Interviewer: The target is the Gll3466 protein from the Terrabacteria group: MASPDENKAVVRRFYEEAYNQKREAVLDEIISPDYLDKGHNPPGQGIEGARQDLKGILAAFEPVHFAIEQLIAEGDTVAVRWTGSGVQVGEFGGMPATGQPVEFSGMSFYRLADGKLVETRNAVNL

The starting design is a 66-residue minibinder: MTKKEIIKEIFLKVYKKYKDNIKNGEDIKKVLEEFMKKALAYNSGPEFKKEAHQIMIKAGFFLRFQ

Here is the predicted structure of the unmutated complex.
């Protein structure tokens, strides 16, 4: 069973390596085949779901950067308070690029099993 | 109310109407389109429109990752 510190390290790789450094291949290492991004729309499933989410964000925003503001872990769960910033250069949510800078923020809960992400839930600030 | 507060209220009214029926990117597009339509019907001035677009981007992110 991975420790909370080991689980935190996996989640850091998700932000820093997959998103900030645009290393898509990292998803094959850290995302469970059973992964479920639980939200009201549309839920992402498996490594392919995570890959499509990453690709969507990277296509819509350039530059883009996600900062971990706070990261805590207990048991099999990691919680992150994050901020993001970027410039909308592509279509997002069906809406055309604005070319404008934008900031995001939110909180995410990750559950891990065997050192891999198996579940995510998000609360994004409006 | 500020421009931001007015625009967020417009979005939240549209969101509340559809939130149980948002299942995919096409549904997200519909919500954002109705939001922008209502926002611009309220005020189509250039500064208000600029703010509405900023909130639209955040709303798209909000809808995608909830």
């Amino acid at each position: 069973m991975a420790s909370p510190d080991e689980n935190k390290a996996v989640v850091r790789r998700f932000y820093e390596e997959a998103y900030n450094q645009k290393r898509e291949a990292v998803l094959d290492e850290i995302i469970s085949p059973d992964y479920l991004d639980k939200g009201h729309n549309p839920p992402g499933q498996g490594i392919e779901g995570a890959r499509q989410d990453l690709k969507g964000i990277l296509a819509a925003f350039e530059p883009v950067h996600f900062a971990i503001e706070q990261l805590i872990a207990e048991g099999d769960t990691v919680a992150v308070r994050w901020t993001g910033s970027g410039v909308q250069v592509g279509e997002f949510g069906g809406m055309p690029a604005t070319g404008q800078p934008v900031e995001f923020s939110g909180m995410s809960f990750y559950r891990l099993a065997d050192g891999k992400l198996v579940e995510t839930r998000n609360a994004v600030n409006l | 109310m500020t421009k931001k507060e007015i625009i967020k209220e417009i979005f939240l009214k549209v969101y509340k109407k559809y939130k149980d029926n948002i299942k995919n990117g096409e549904d997200i597009k519909k919500v954002l389109e109705e939001f922008m339509k209502k926002a611009l019907a309220y005020n189509s001035g250039p500064e208000f429109k600029k703010e509405a677009h900023q909130i639209m981007i955040k709303a798209g992110f909000f809808l995608r990752f909830q």

How does it sit?

Designer: The structures and outcomes here all come from computation, so they are plausible but unmeasured. Helix 3 supplies most of the interface. Binder Ile57 and Phe61 settle into a hydrophobic patch that includes target Phe92 and Phe104, and binder Arg64 forms a salt bridge with target Asp53. Helix 2 lies against the target loop from Gly93 to Met95, while helix 1 meets target Leu126.

Interviewer: What does F65H do, near the end of helix 3?

Designer: Predicted affinity is higher, and this variant becomes the parent. Phenylalanine rests on target Ile57, whereas histidine meets target Gly39, His40 and Val124 and hydrogen-bonds to Asn122. Those contacts may outweigh some packing lost by binder Ile57 and Phe61.

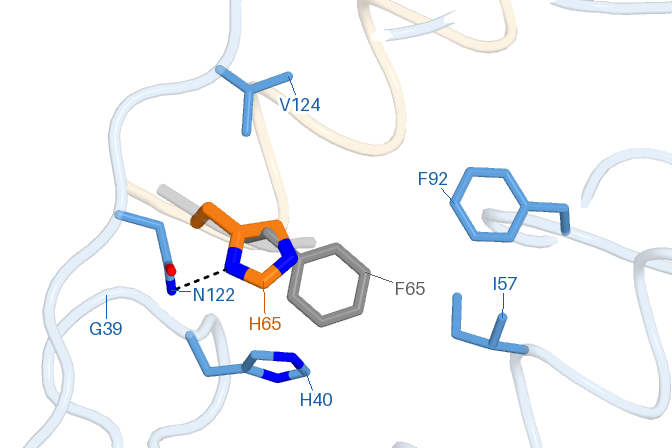
F65H, old side chain gray and new orange, with target residues including His40, Ile57 and Asn122 in blue. Each close-up shows one of several predicted models, with close polar atoms joined by dashes; the text follows the consensus of the predictions, so the two can differ.

Interviewer: And L32T, in helix 2?

Designer: Predicted affinity is far lower. Leucine covers target Gly93 and Met95; with threonine, the binder has no reliable placement. A shorter, more polar side chain probably covers that loop poorly.

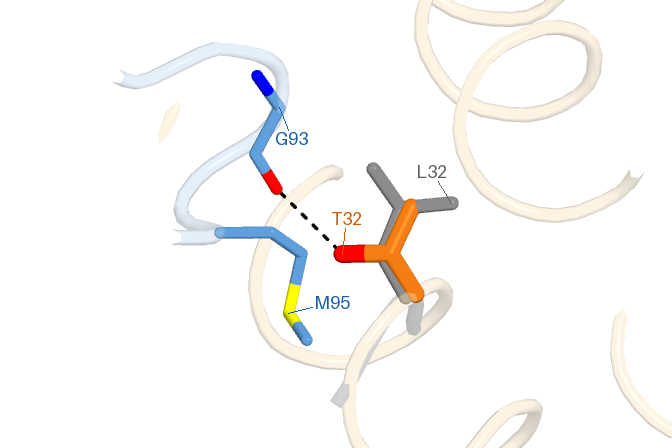
L32T beside target Gly93 and Met95.

Interviewer: What about F61N, in helix 3?

Designer: It sharply lowers predicted affinity. The binder's ring sits among target Ile57, Phe61, Phe92, Phe104 and Val124. Asparagine leaves the binding arrangement uncertain, probably because a small amide cannot fill that greasy hollow.

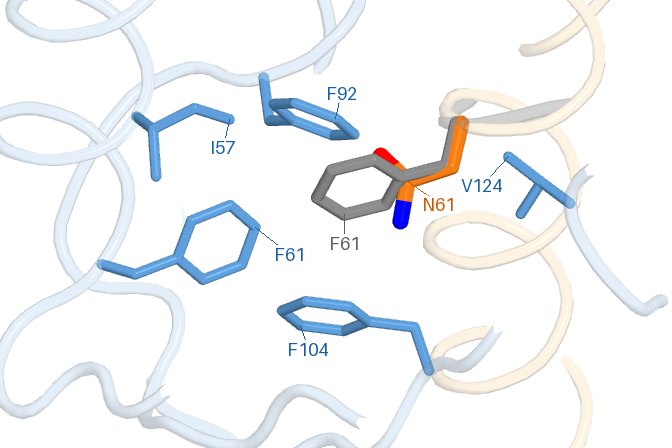
F61N overlaid on the parent's pose, among target Ile57, Phe61, Phe92, Phe104 and Val124.

Interviewer: How does K50N fare, earlier in that helix?

Designer: Computed affinity is much lower. Lysine only grazes target Gln100, yet the variant finds no convincing position. The contacts don't explain this, though asparagine generally suits helices less well.

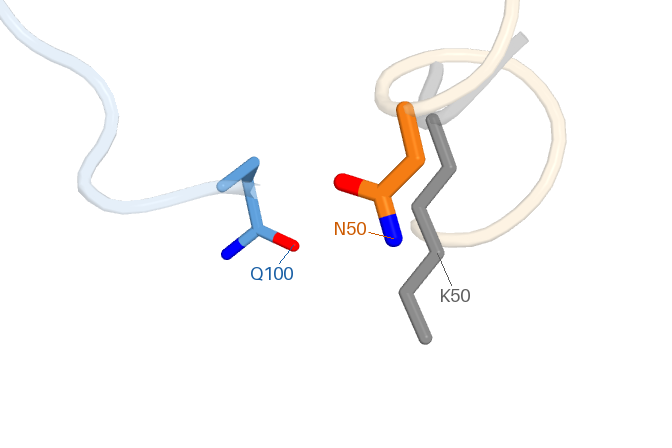
K50N near target Gln100.

Interviewer: What happens with G60A, also in helix 3?

Designer: Predicted affinity rises, and the mutation is kept. Glycine hardly reaches target Phe92, while alanine's methyl rests against it. Binder Ile57 gains contact with target Phe104, although binder His65 loses its hydrogen bond to target Asn122. Alanine plausibly fills a small gap and steadies the helix.

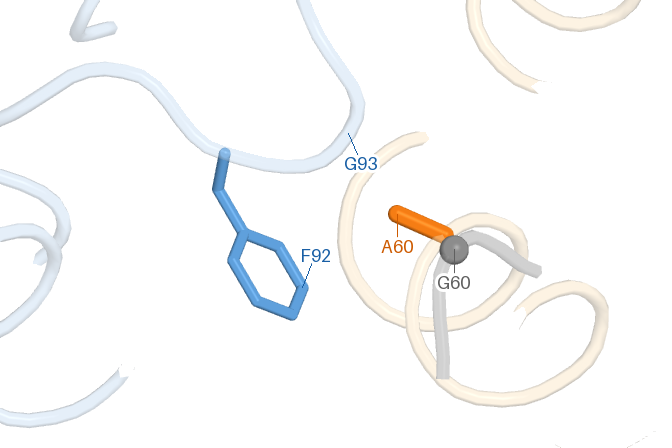
G60A beside target Phe92 and Gly93.

Interviewer: And M56Y, a turn earlier?

Designer: Modelled affinity is lower. Tyrosine keeps methionine's contact with target Met95 and adds a hydrogen bond to the backbone of target Gly93. However, binder Lys29, Leu32 and Glu33 lose contacts with that loop, suggesting that the bulky ring crowds out helix 2.

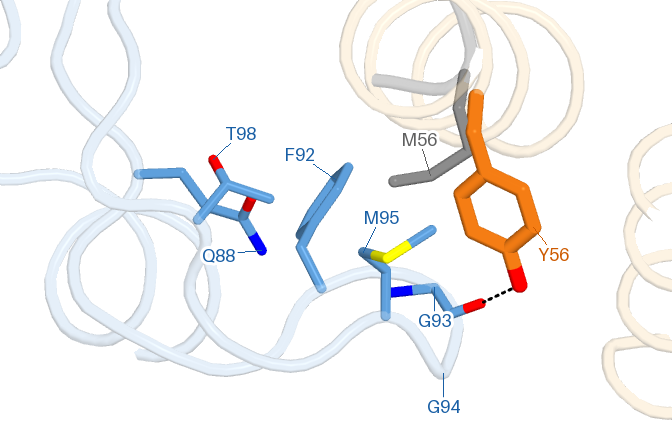
M56Y with target Gln88, Thr98 and Phe92 through Met95.

Interviewer: What does K29L do in helix 2?

Designer: Predicted affinity falls steeply. Lysine lies against target Gly94, and with leucine no dependable complex emerges. This spot may prefer a flexible, charged side chain, but that contact hardly explains so large a drop.

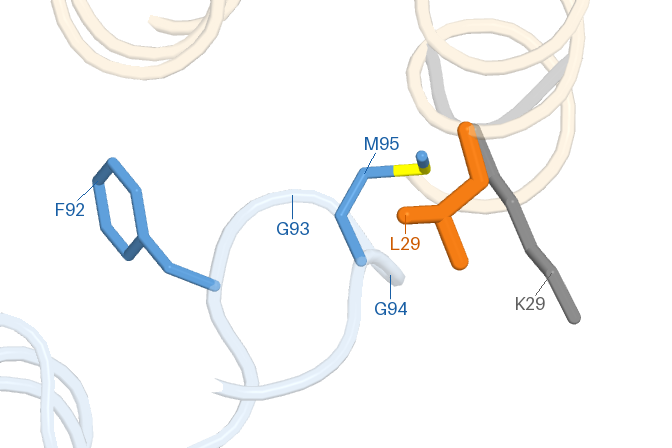
K29L superimposed on the parent's pose, beside target Phe92 through Met95.

Interviewer: What about H65F, restoring the starting residue?

Designer: Predicted affinity is higher, making this the parent. Phenylalanine trades histidine's contacts around target His40 for packing against target Asp53 and Ile57, and its backbone hydrogen-bonds to target Asn122. Binder Phe61 also regains target Phe66. Unlike the start, this variant contains Ala60, so the preferred ring may depend on its neighbours.

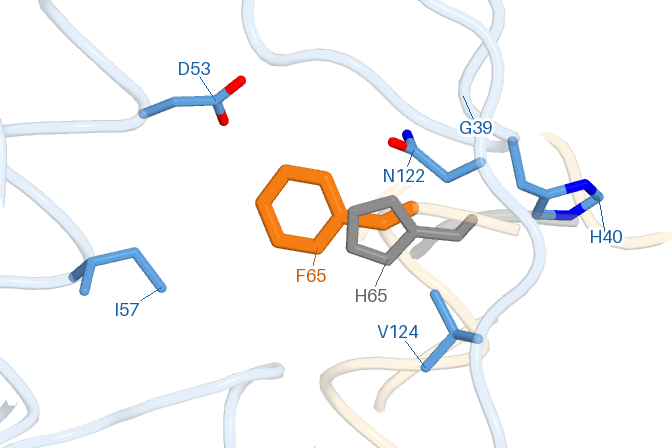
H65F with target His40, Asp53, Ile57 and Asn122.

Interviewer: And H53L, in helix 3?

Designer: It raises predicted affinity and is carried forward. Histidine touches target Thr98; leucine reaches both Thr98 and Gln100, and binder Gln54 gains a hydrogen bond to that glutamine. Leucine may fit the nonpolar parts of these polar residues better.

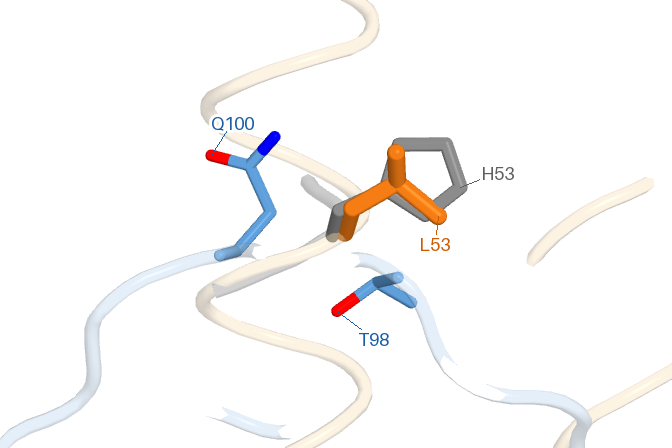
H53L beside target Thr98 and Gln100.

Interviewer: How does E33Q fare, in helix 2?

Designer: Expected affinity is essentially unchanged, so the parent stays. Both side chains lean on target Met95, suggesting that the charge matters little there.

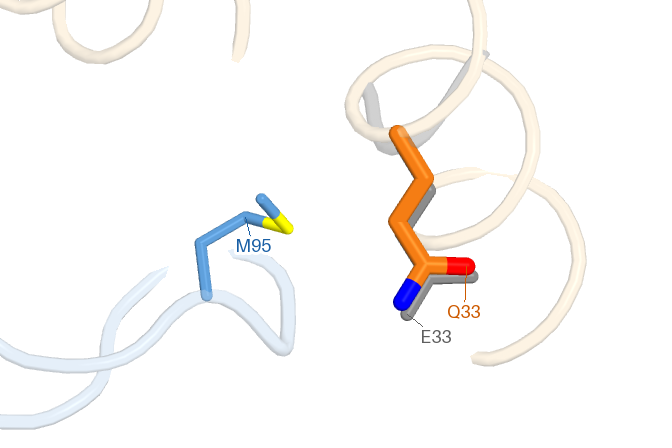
E33Q next to target Met95.

Interviewer: What about R64P, late in helix 3?

Designer: Predicted affinity drops. Arginine forms salt bridges with target Asp37 and Asp53 and a backbone hydrogen bond with target His40. Proline makes a backbone hydrogen bond with target Asn41 instead. Losing the charge pairing is a likely cost, and proline may also strain the helix.

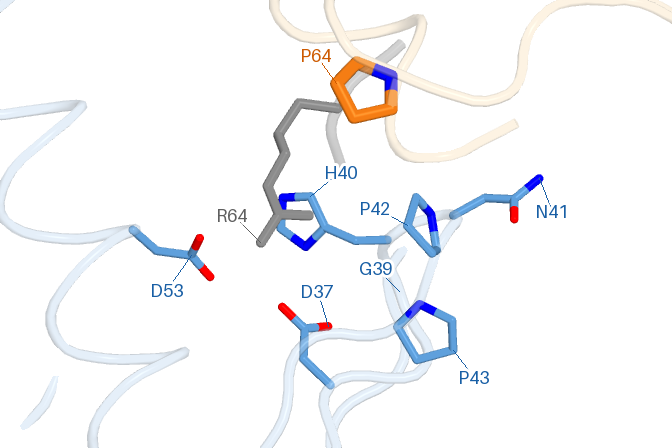
R64P among target Asp37, His40, Asn41 and Asp53.

Interviewer: And N24L, in the loop before helix 2?

Designer: The variant has lower computed affinity. Asparagine brushes target Asn41, while leucine makes no lasting contact. Binder Ile28 loses target Asn41, and binder Arg64 loses its bonds to target Asp37 and His40, so the effect may be indirect.

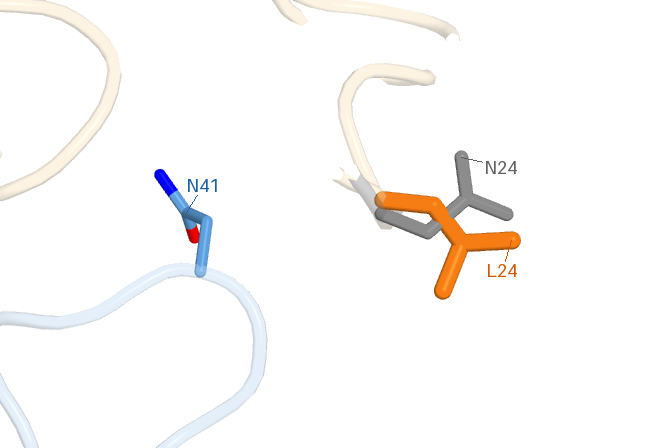
N24L near target Asn41.

Interviewer: What does F65R do?

Designer: It lowers predicted affinity. Arginine lies against target His40 and Val124, leaving phenylalanine's place on target Asp53 and Ile57. Neighbouring binder Arg64 loses its salt bridge to target Asp37. A long, charged chain seems to suit this position less well than a ring.

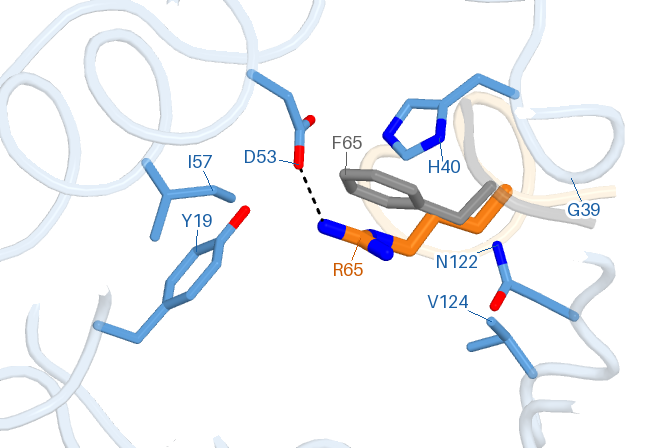
F65R with target His40, Asp53, Ile57 and Val124.

Interviewer: How about K50H?

Designer: Modelled affinity goes down. Histidine hydrogen-bonds to target Gln100, which lysine only skims, but binder Leu53 loses its packing there. The new bond may come at the expense of a more useful contact.

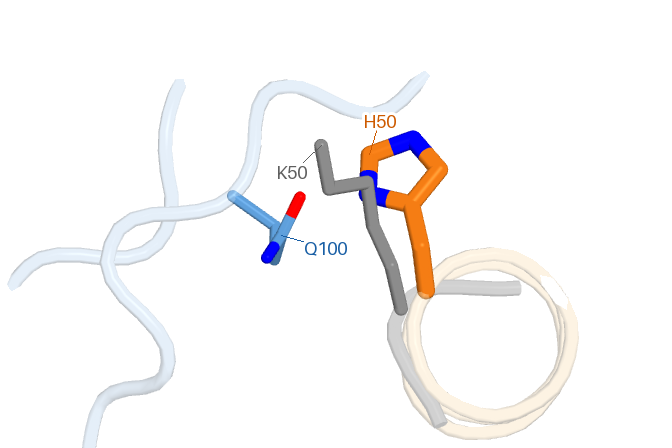
K50H beside target Gln100.

Interviewer: And F11V, in helix 1?

Designer: Predicted affinity is far lower. Valine still touches target Leu126, as phenylalanine does, but binder Ile28, Leu53 and Lys58 lose target Asn41, Gln100 and Val102, respectively. Such scattered changes suggest that the large ring helps position the helices.

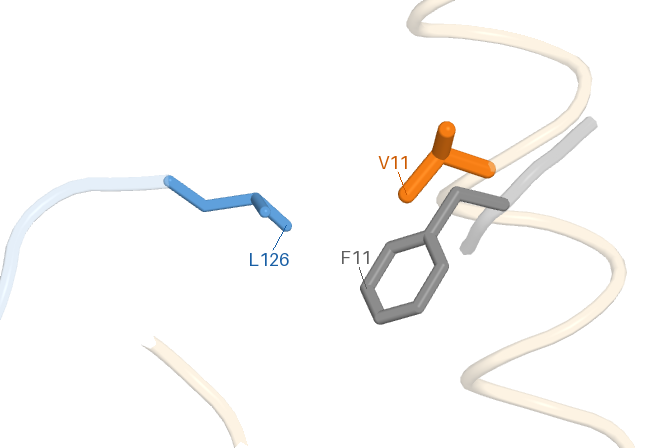
F11V against target Leu126.

Interviewer: What happens with K8R, in the same helix?

Designer: Predicted affinity holds about level, and lysine stays. Either side chain is positively charged and makes only glancing contact with target Leu126.

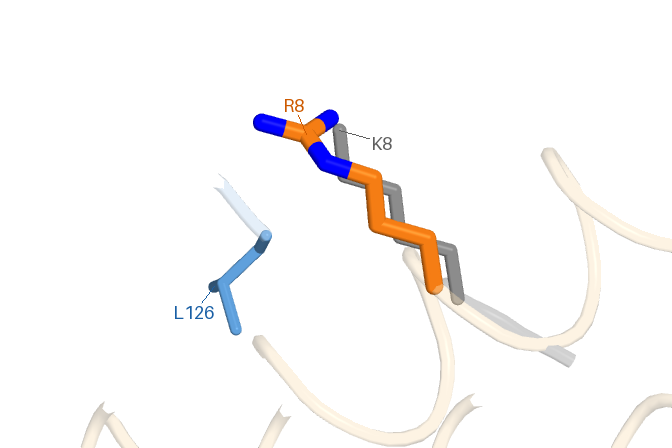
K8R near target Leu126.

Interviewer: Which design comes out best overall?

Designer: The one carrying H53L/G60A, with position 65 back at phenylalanine. Its predicted affinity is far higher than the start's, and its interface is modelled with confidence.

Its sequence is: MTKKEIIKEIFLKVYKKYKDNIKNGEDIKKVLEEFMKKALAYNSGPEFKKEALQIMIKAAFFLRFQ

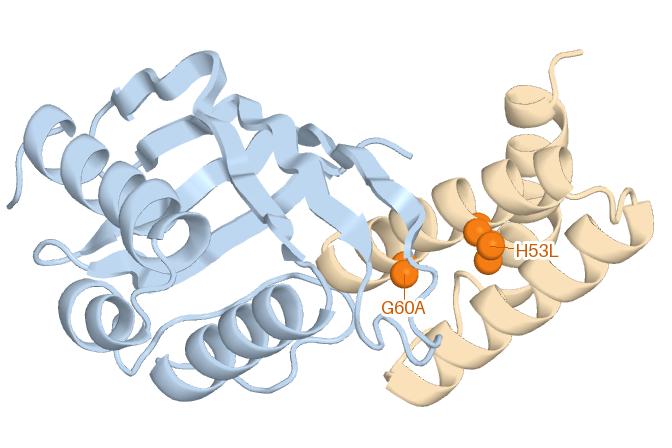
The final complex, target pale blue and binder pale orange, with the H53L/G60A side chains as orange spheres.

Interviewer: So what does this target want from a binder?

Designer: The predictions favor a hydrophobic face on helix 3, with binder Ile57 and an aromatic Phe61 against the target's phenylalanine cluster. Alongside them, they favor alanine at 60 against target Phe92, leucine at 53 against target Thr98 and Gln100, and arginine at 64 to pair with target Asp37 and Asp53. With binder Ala60 present, phenylalanine is preferred at 65. Support comes from binder Phe11 at target Leu126, and from binder Lys29, Leu32 and Met56 along the target's Gly93 to Met95 loop.

They disfavor shrinking binder positions 11, 32 or 61, tyrosine at 56, proline at 64, arginine at 65 and leucine at 29. Binder Asn24 and Lys50 also look worth keeping despite their faint contacts. An added hydrogen bond is no guarantee of higher predicted affinity when nearby packing is lost.